# A nanobody interface with an EsaB/YukD family protein

## The starting design

The starting design is a 121-residue nanobody (VHH) that lays its CDR3 loop along a strand and a helix of its target, an EsaB/YukD family protein from an uncultured Blautia species. All structures and effects on binding described here are computational predictions, not measurements.

Target sequence: MRPFIIVSVQDEVGKFSYDMEIPTDIPVTQVTVNIAEVLNYYHKKEVMPMIGCRLWNKRTGKIISPDSTFAKEGIWQGDIIQIKR

Starting nanobody sequence: QVQLVESGGGLVQAGGSLRLSCAASGFTISTRTARWYRQAPGKEREWVAAIYGSQGRIYYADSVKGRFTISRDNAKNTVYLQMNSLKPEDTAVYYCNVNYGFRVIGGEDYWGQGTQVTVSA

Modelled complex:
């Protein structure tokens, strides 16, 4: 199992897309907060709230469970992940 | 100006130890992710160890688990790699890498110049 994977992180409407290197063994709730933090850093303003967001995997068509990890959810290198309010 | 400076490399016999340092200036390392990579001649650069974010979660490549320890001293703004039980296969230039949060490909990415580690049989 790879300790890190690269995924494409996007918003729902296609305003942005970032290829991010994400650890596979931390809680998805923490991944989601960290993704929002990185997005806000690069946009120099709040584009995503730090709480209340969900992650959706385009390949599976499913919300990634916040109580799980990327490894347990079977997220693949190169997956497209949408961060949703 | 942002700068990362690695030090502590050198020549050591197999079974020996070295401690690498990566001193950061121009930014605070305590909230960032730091990684060590290495590159041997004719090989691709490979990841060795990481200390993630302010909580400091630590990860190692399988080839170095149990032998290498990454740590961070926030007061000195420095990341360390303690390398024990060194093998000739560990011979490489070691690079420090630092990012804000998760690494963004094509994004803000700071690298040191590297420090040579040579392990003789």
């Amino acid at each position: 199992m790879r300790p890190f994977i690269i995924v494409s992180v996007q918003d729902e409407v296609g305003k942005f897309s970032y290829d991010m290197e994400i650890p596979t063994d931390i809680p998805v709730t923490q991944v989601t907060v960290n993704i929002a933090e990185v997005l806000n850093y690069y946009h120099k303003k709040e584009v995503m709230p730090m709480i209340g967001c969900r992650l959706w995997n385009k390949r599976t068509g499913k919300i990634i469970s916040p109580d799980s990890t990327f490894a347990k959810e079977g997220i693949w290198q190169g997956d497209i992940i949408q961060i949703k309010r | 100006q942002v700068q990362l400076v690695e030090s502590g490399g050198g020549l050591v016999q197999a079974g020996g130890s070295l401690r690498l340092s990566c001193a950061a200036s121009g930014f605070t390392i305590s909230t960032r992710t730091a990684r060590w990579y290495r590159q041997a001649p004719g090989k691709e650069r490979e990841w060795v160890a990481a200390i993630y974010g302010s909580q400091g979660r630590i990860y190692y490549a399988d080839s170095v688990k149990g032998r290498f320890t990454i740590s961070r001293d926030n007061a000195k703004n420095t990341v360390y790699l303690q390398m024990n039980s060194l093998k000739p296969e560990d011979t490489a230039v070691y690079y420090c890498n630092v990012n804000y949060g998760f690494r963004v490909i094509g994004g803000e990415d700071y690298w040191g110049q590297g420090t040579q580690v040579t392990v003789s049989a």

Residues are numbered sequentially along each chain, not by an antibody scheme. In CDR3, binder R103 and I105 form backbone hydrogen bonds with target strand residues E21 and D19. Binder F102 sits among target M20, I22, P23, I26, V31, N34 and I35, a largely hydrophobic patch between strand and helix. Binder V104 lies against target Y18, M20 and Y42, while binder Y100 and E108 both meet target Y41 on the helix.

Binder R35 and R103 form salt bridges with target E21. Binder W47 in the framework and Y52, R57 and Y59 in CDR2 cover a neighboring surface made of target P3, F4, P23, D25 and I26.

## CDR3 between strand and helix

Step 1, F102->Y + E108->L, is computed to be unfavorable relative to the starting design. Binder Y102 stays in the hydrophobic patch and adds a hydrogen bond to target N34, but loses target M20 and I26. Binder L108 only grazes target Y42, whereas the glutamate hydrogen-bonds to both Y41 and Y42. A new salt bridge between binder R57 and target D25 evidently does not compensate. Either mutation could be responsible, and neither is kept.

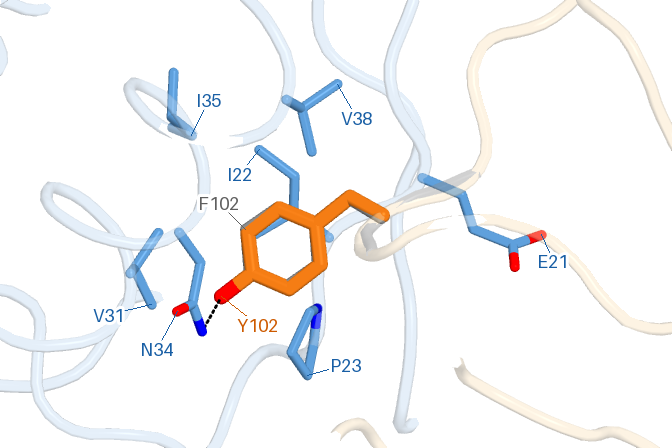
F102->Y near target I22, P23, V31, N34 and I35, with the old side chain in gray, the new one in orange and target residues in blue. Here and below, any dashes link polar atoms that lie close in one sampled model; the text goes by what most predictions agree on, which may be fewer bonds.

Step 2 makes F102->D, which is predicted to be strongly deleterious. The variant cannot be placed reliably on the target, so its contacts are unknown. The likely cause is the exchange of a large nonpolar ring for a short, charged side chain, which is costly to bury among target I22, V31 and I35.

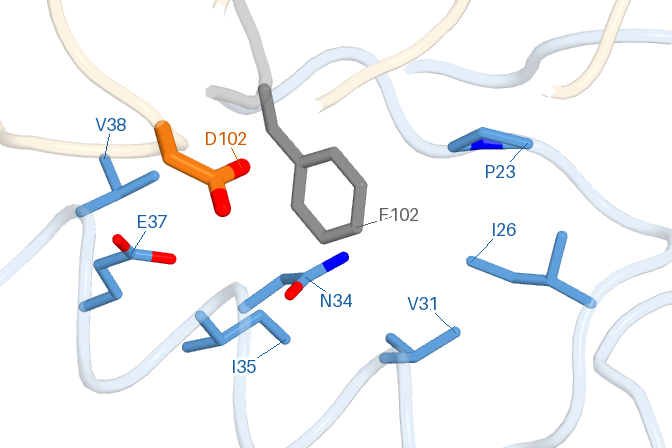
F102->D, overlaid on the earlier design's pose, with target P23, I26, V31, N34 and I35.

In step 3, G107->I is computed to be unfavorable. The CDR3 glycine makes only glancing contact with target Y42, and isoleucine extends to rest against both Y18 and Y42. However, neighboring binder E108 loses its hydrogen bond and packing with target Y41. This suggests that the added bulk shifts the loop at a cost greater than the gain.

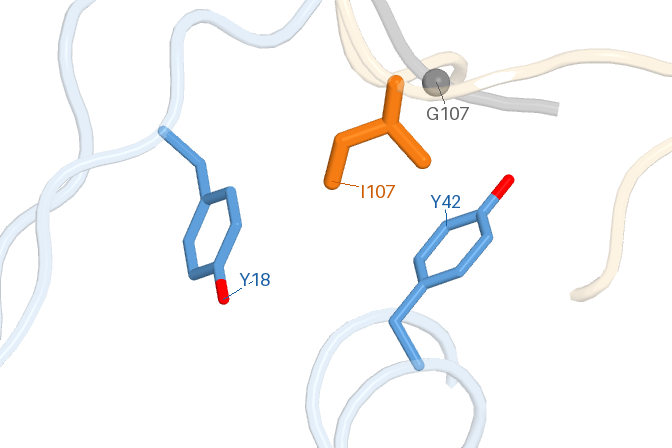
G107->I beside target Y18 and Y42.

For step 4, R32->N + F102->N, the predicted effect is strongly deleterious. No dependable model of the complex emerges. Binder R32, in CDR1, only brushes target Y41 in the starting design, whereas F102 is central to the interface. A small polar residue at 102 is therefore the more plausible cause, in line with step 2, although the mutations are not separated. The starting design remains the best design so far.

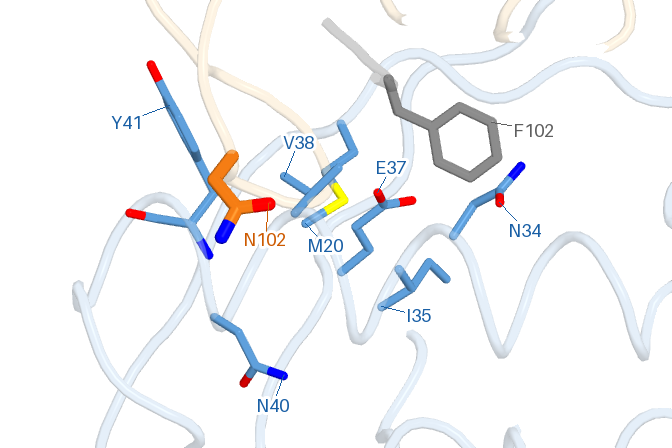
F102->N, overlaid on the earlier design's pose, with target M20, N34, I35, E37 and V38.

Step 5 combines G101->V + F102->L and is predicted to be beneficial. Where binder G101 scarcely reaches target V38, valine rests on target N34 and E37. Binder L102 retains target I22, N34 and I35 and adds V38, giving up the ring's contacts with M20, P23, I26 and V31. Elsewhere, binder Y52 gains target I26 and binder Y100 gains target V38, while binder V104 loses target M20.

The aliphatic pair appears to seat the loop better against the helix, though neither mutation can be credited alone. Both are carried forward in the new best design so far.

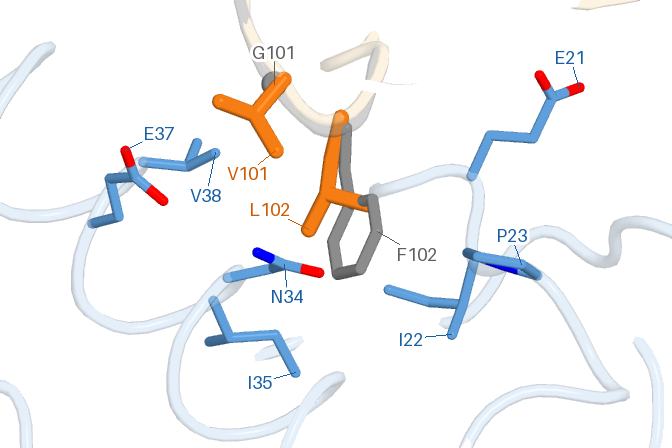
G101->V + F102->L with target I22, N34, I35, E37 and V38.

## The target strand and adjoining loop

Step 6 introduces R103->D, and the result is computed to be highly unfavorable. Arginine pairs with target E21 through both its backbone and a salt bridge, whereas the aspartate variant has no well-defined placement. A carboxylate at this position would be expected to repel target E21. Aspartate is also a poor strand former, which may disturb the backbone pairing.

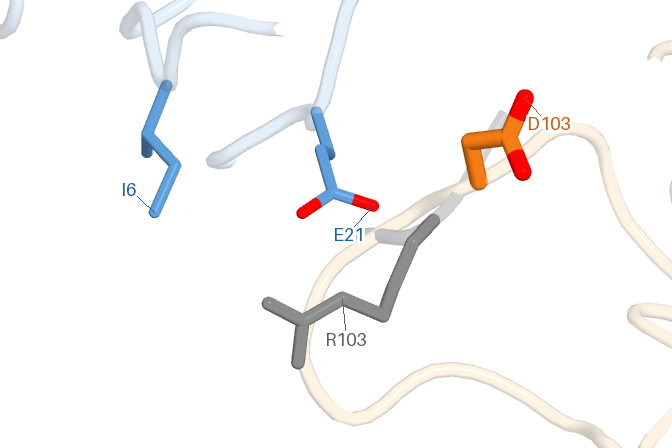
R103->D with target I6 and E21.

Y59->F, in step 7, is predicted to be neutral. The CDR2 tyrosine lies against target F4 and D25 and hydrogen-bonds to D25. Phenylalanine lacks the hydroxyl and contacts target I26 instead. Either the hydrogen bond contributes little or the new nonpolar contact offsets its loss. The design keeps Y59.

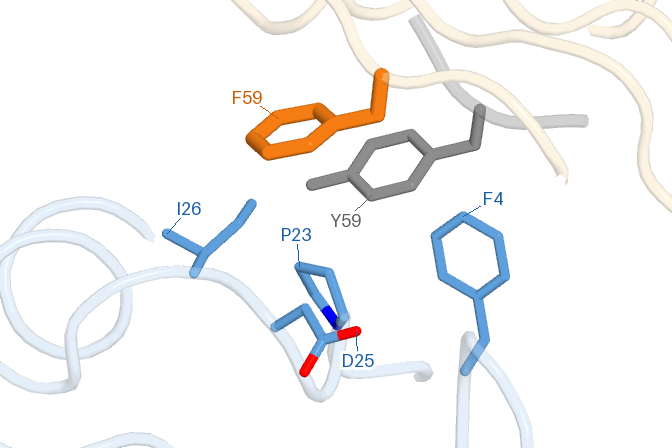
Y59->F among target F4, P23, D25 and I26.

## The helix face around target Y41 and Y42

Step 8 tests G107->P, which is computed to be unfavorable. Like glycine, proline hardly touches target Y42, but binder E108 now loses its backbone hydrogen bond to that residue. The ring restricts the backbone and may exclude the conformation that supports this bond.

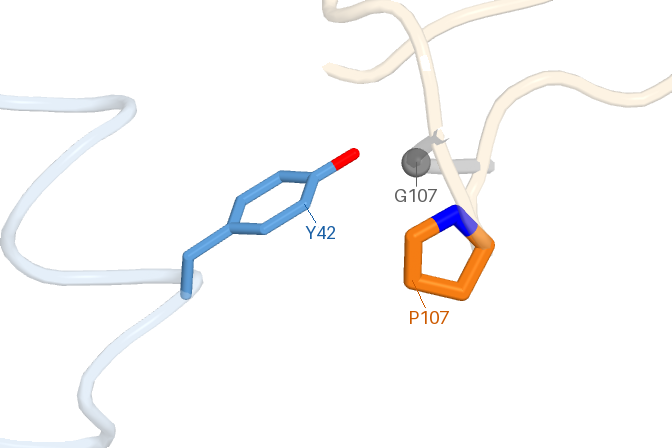
G107->P next to target Y42.

In step 9, G107->D is predicted to be deleterious. Aspartate gains packing and a hydrogen bond with target Y42, yet binder E108 loses its interactions with both target Y41 and Y42. Hydrophobic, cyclic and charged replacements at 107 thus all disrupt contacts of the next residue. Glycine probably serves to let the loop position E108, and it is retained.

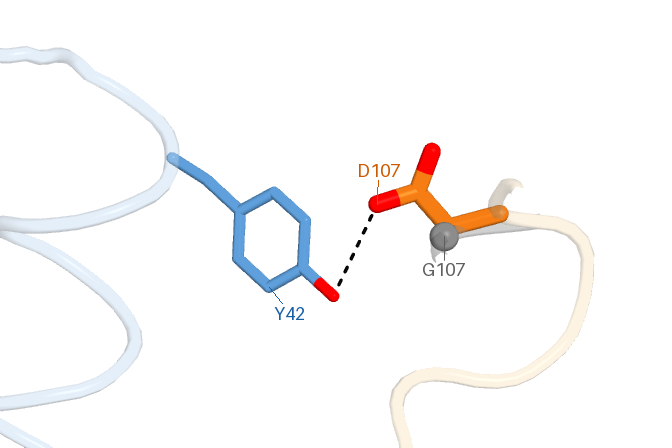
G107->D next to target Y42.

Step 10, Y100->F, is computed to be favorable. Both rings lie against target E37, V38 and Y41, so the contacts do not explain the difference. One possibility is that the tyrosine hydroxyl is partly shielded from water without gaining a partner on the target. F100 enters the best design so far.

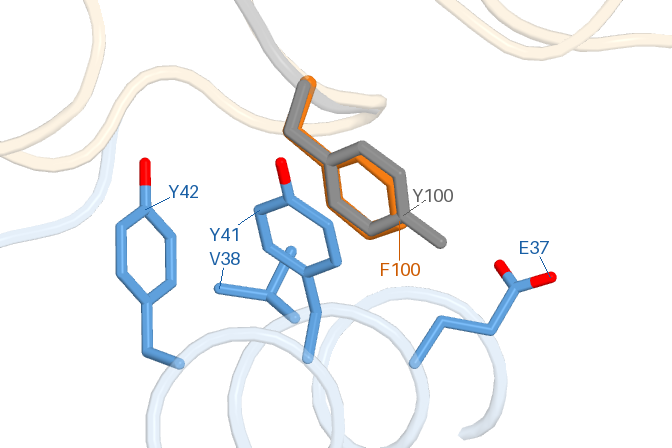
Y100->F against target E37, V38, Y41 and Y42.

Step 11 changes the same position with F100->L and is predicted to be beneficial. Leucine keeps target V38 and Y41, leaves E37 and reaches Y42. Binder V104 also regains its contact with target M20. The progression from tyrosine through phenylalanine to leucine suggests that a compact nonpolar side chain suits this part of the helix. L100 is carried forward with V101 and L102.

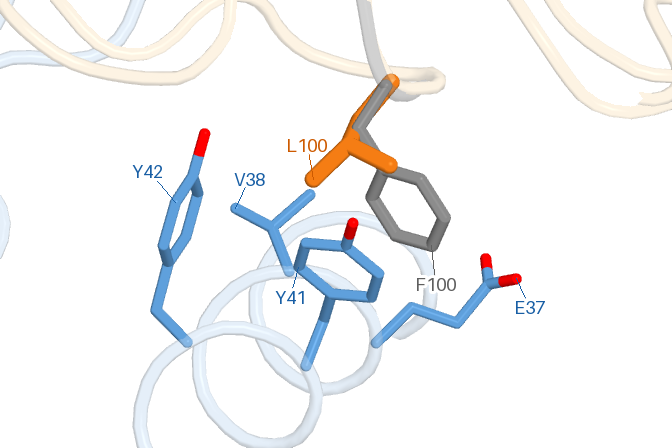
F100->L against target E37, V38, Y41 and Y42.

## CDR2 and the CDR3 contacts on strand and helix

The mutations of step 12, S54->G + R103->K, are together predicted to be neutral. Binder position 54, in CDR2, has no persistent target contact as either residue. Binder K103 preserves the backbone hydrogen bond to target E21 but not the salt bridge, and binder Y52 picks up target F4. The salt bridge appears dispensable in this combination, which is not adopted.

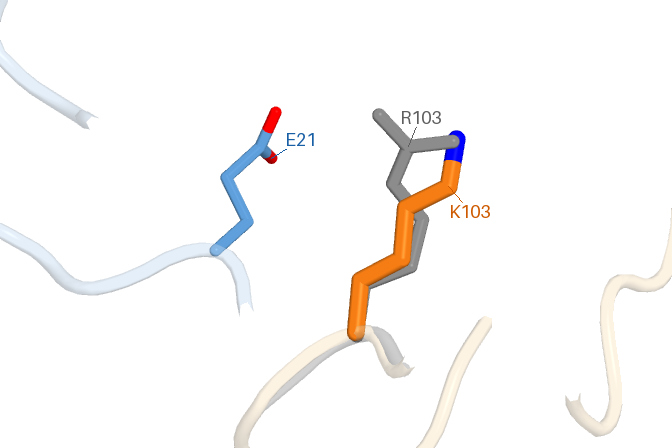
R103->K opposite target E21.

Step 13 pairs Q55->E + L100->Y, with an effect computed to be strongly unfavorable. Binder position 55 only skims target Q30 before and after, while binder Y100 trades target Y42 for E37. Binder R35 loses its salt bridge to target E21. Binder Y52 loses its packing with target I26 and a hydrogen bond to target N34, both present in the best design so far. New contacts from binder W47, Y59 and V101 to target F4, I26 and E37, respectively, do not make up the difference.

Tyrosine at 100 reverses steps 10 and 11 and probably accounts for part of the effect. An extra negative charge facing a surface with several acidic residues may add to it, but Q55->E is not tested alone.

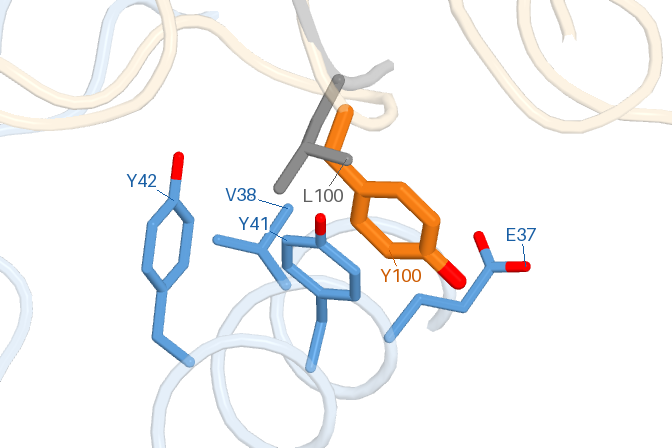
L100->Y with target E37, V38, Y41 and Y42.

Step 14 applies S54->G by itself and is computed to make little difference. Neither serine nor glycine holds a steady contact with the target. Binder Y52 again gains target F4, as in step 12, without a predicted benefit, and S54 stays.

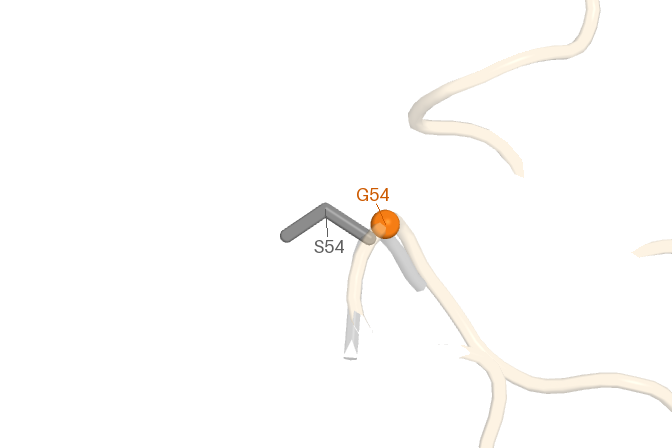
S54->G, with no target residue close enough to be drawn.

In step 15, Y52->I + E108->Y is predicted to be highly deleterious. Binder I52 contacts target F4 but gives up the tyrosine's packing with target P23 and I26 and its hydrogen bond to N34. Binder Y108 lies against target Y41 and Y42 and keeps the backbone hydrogen bond to Y42, but loses the bond to Y41. Binder W47 and L102 gain target F4 and P23, respectively. As in step 1, replacing E108 accompanies a poorer prediction, but in both cases a second mutation prevents assigning the cause.

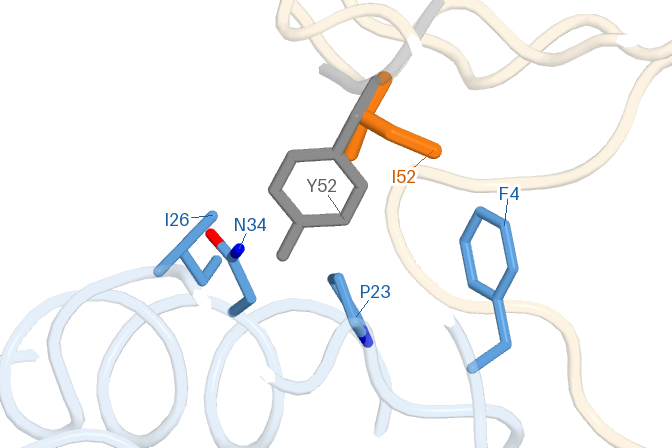
Y52->I among target F4, P23, I26 and N34.

The prediction for step 16, I58->T, is neutral. Although it lies between the contacting binder residues R57 and Y59, position 58 has no lasting contact with the target as isoleucine or threonine. This probably explains why a more polar side chain is tolerated. The mutation is not kept.

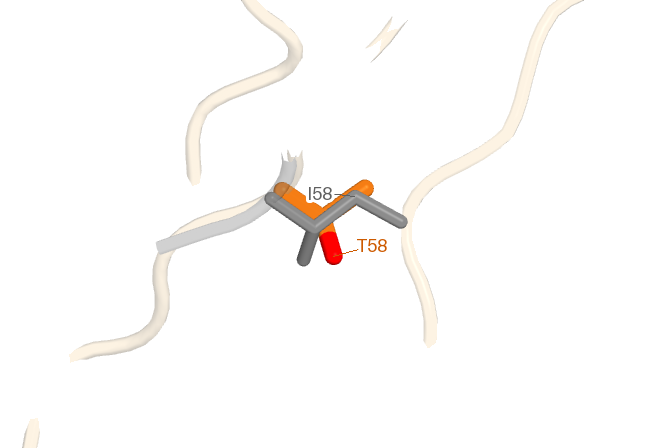
I58->T, with no target residue near enough to be shown.

Step 17 isolates R103->K, which is predicted to be neutral. Lysine again maintains the backbone hydrogen bond to target E21 without the salt bridge. The large predicted penalty for aspartate in step 6 is therefore unlikely to come from losing the bridge alone, and charge repulsion or disturbed strand pairing fits better. The design retains R103.

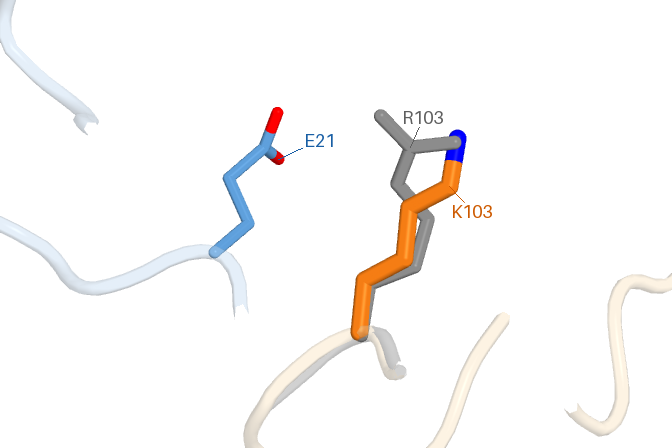
R103->K beside target E21.

Step 18, L100->Y + I105->F, is computed to be about level with the best design so far. Binder Y100 holds target V38 and Y41 but loses Y42. Binder F105 reproduces the isoleucine's packing with target I6 and D19 and its backbone hydrogen bond to D19. Binder R32 gains a hydrogen bond to target Y41, and binder Y52 gains packing with target F4 and N34. Since steps 10 and 11 favor leucine over tyrosine, F105 or these added contacts may offset a cost at 100, although I105->F is not tested alone. Neither mutation is adopted.

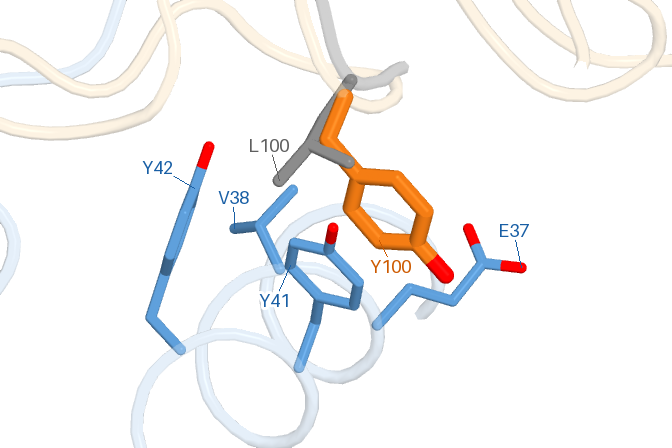
L100->Y beside target E37, V38, Y41 and Y42.

## The resulting interface

The best design overall is that of step 11, which carries Y100->L + G101->V + F102->L. Its binding is computed to be far more favorable than that of the starting design, and its interface is predicted with confidence.

Final nanobody sequence: QVQLVESGGGLVQAGGSLRLSCAASGFTISTRTARWYRQAPGKEREWVAAIYGSQGRIYYADSVKGRFTISRDNAKNTVYLQMNSLKPEDTAVYYCNVNLVLRVIGGEDYWGQGTQVTVSA

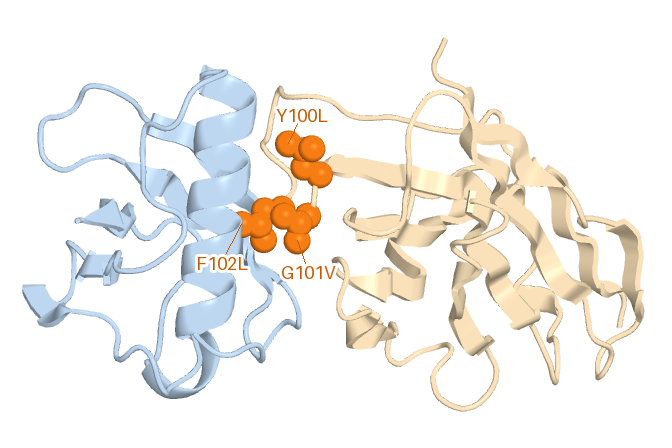
The final complex, with the target in pale blue, the binder in pale orange and the side chains that differ from the start as orange spheres.

## What the target favors in a binder

The predictions favor aliphatic side chains at binder positions 100 to 102. L100 fits against target V38, Y41 and Y42, V101 rests on target N34, and L102 reaches between strand and helix to target I22, I35 and V38. Alongside them, the favored design pairs the backbone of binder 103 and 105 with target E21 and D19. Arginine and lysine serve about equally at 103, and hydrophobic residues at 104 and 105 cover target I6, Y18 and M20.

Glycine is preferred at binder 107, apparently because it lets E108 hydrogen-bond to target Y41 and Y42. The predictions also support keeping binder E108 and Y52, though only through paired mutations. Binder R35 and R57 complement target E21 and D25 but are untested, while the substitutions tried at binder 54, 58 and 59 make little difference.

The predictions weigh most clearly against aspartate at binder 102 or 103, and probably against other small polar residues at 102. They also disfavor replacing G107, even with a side chain that adds contacts of its own.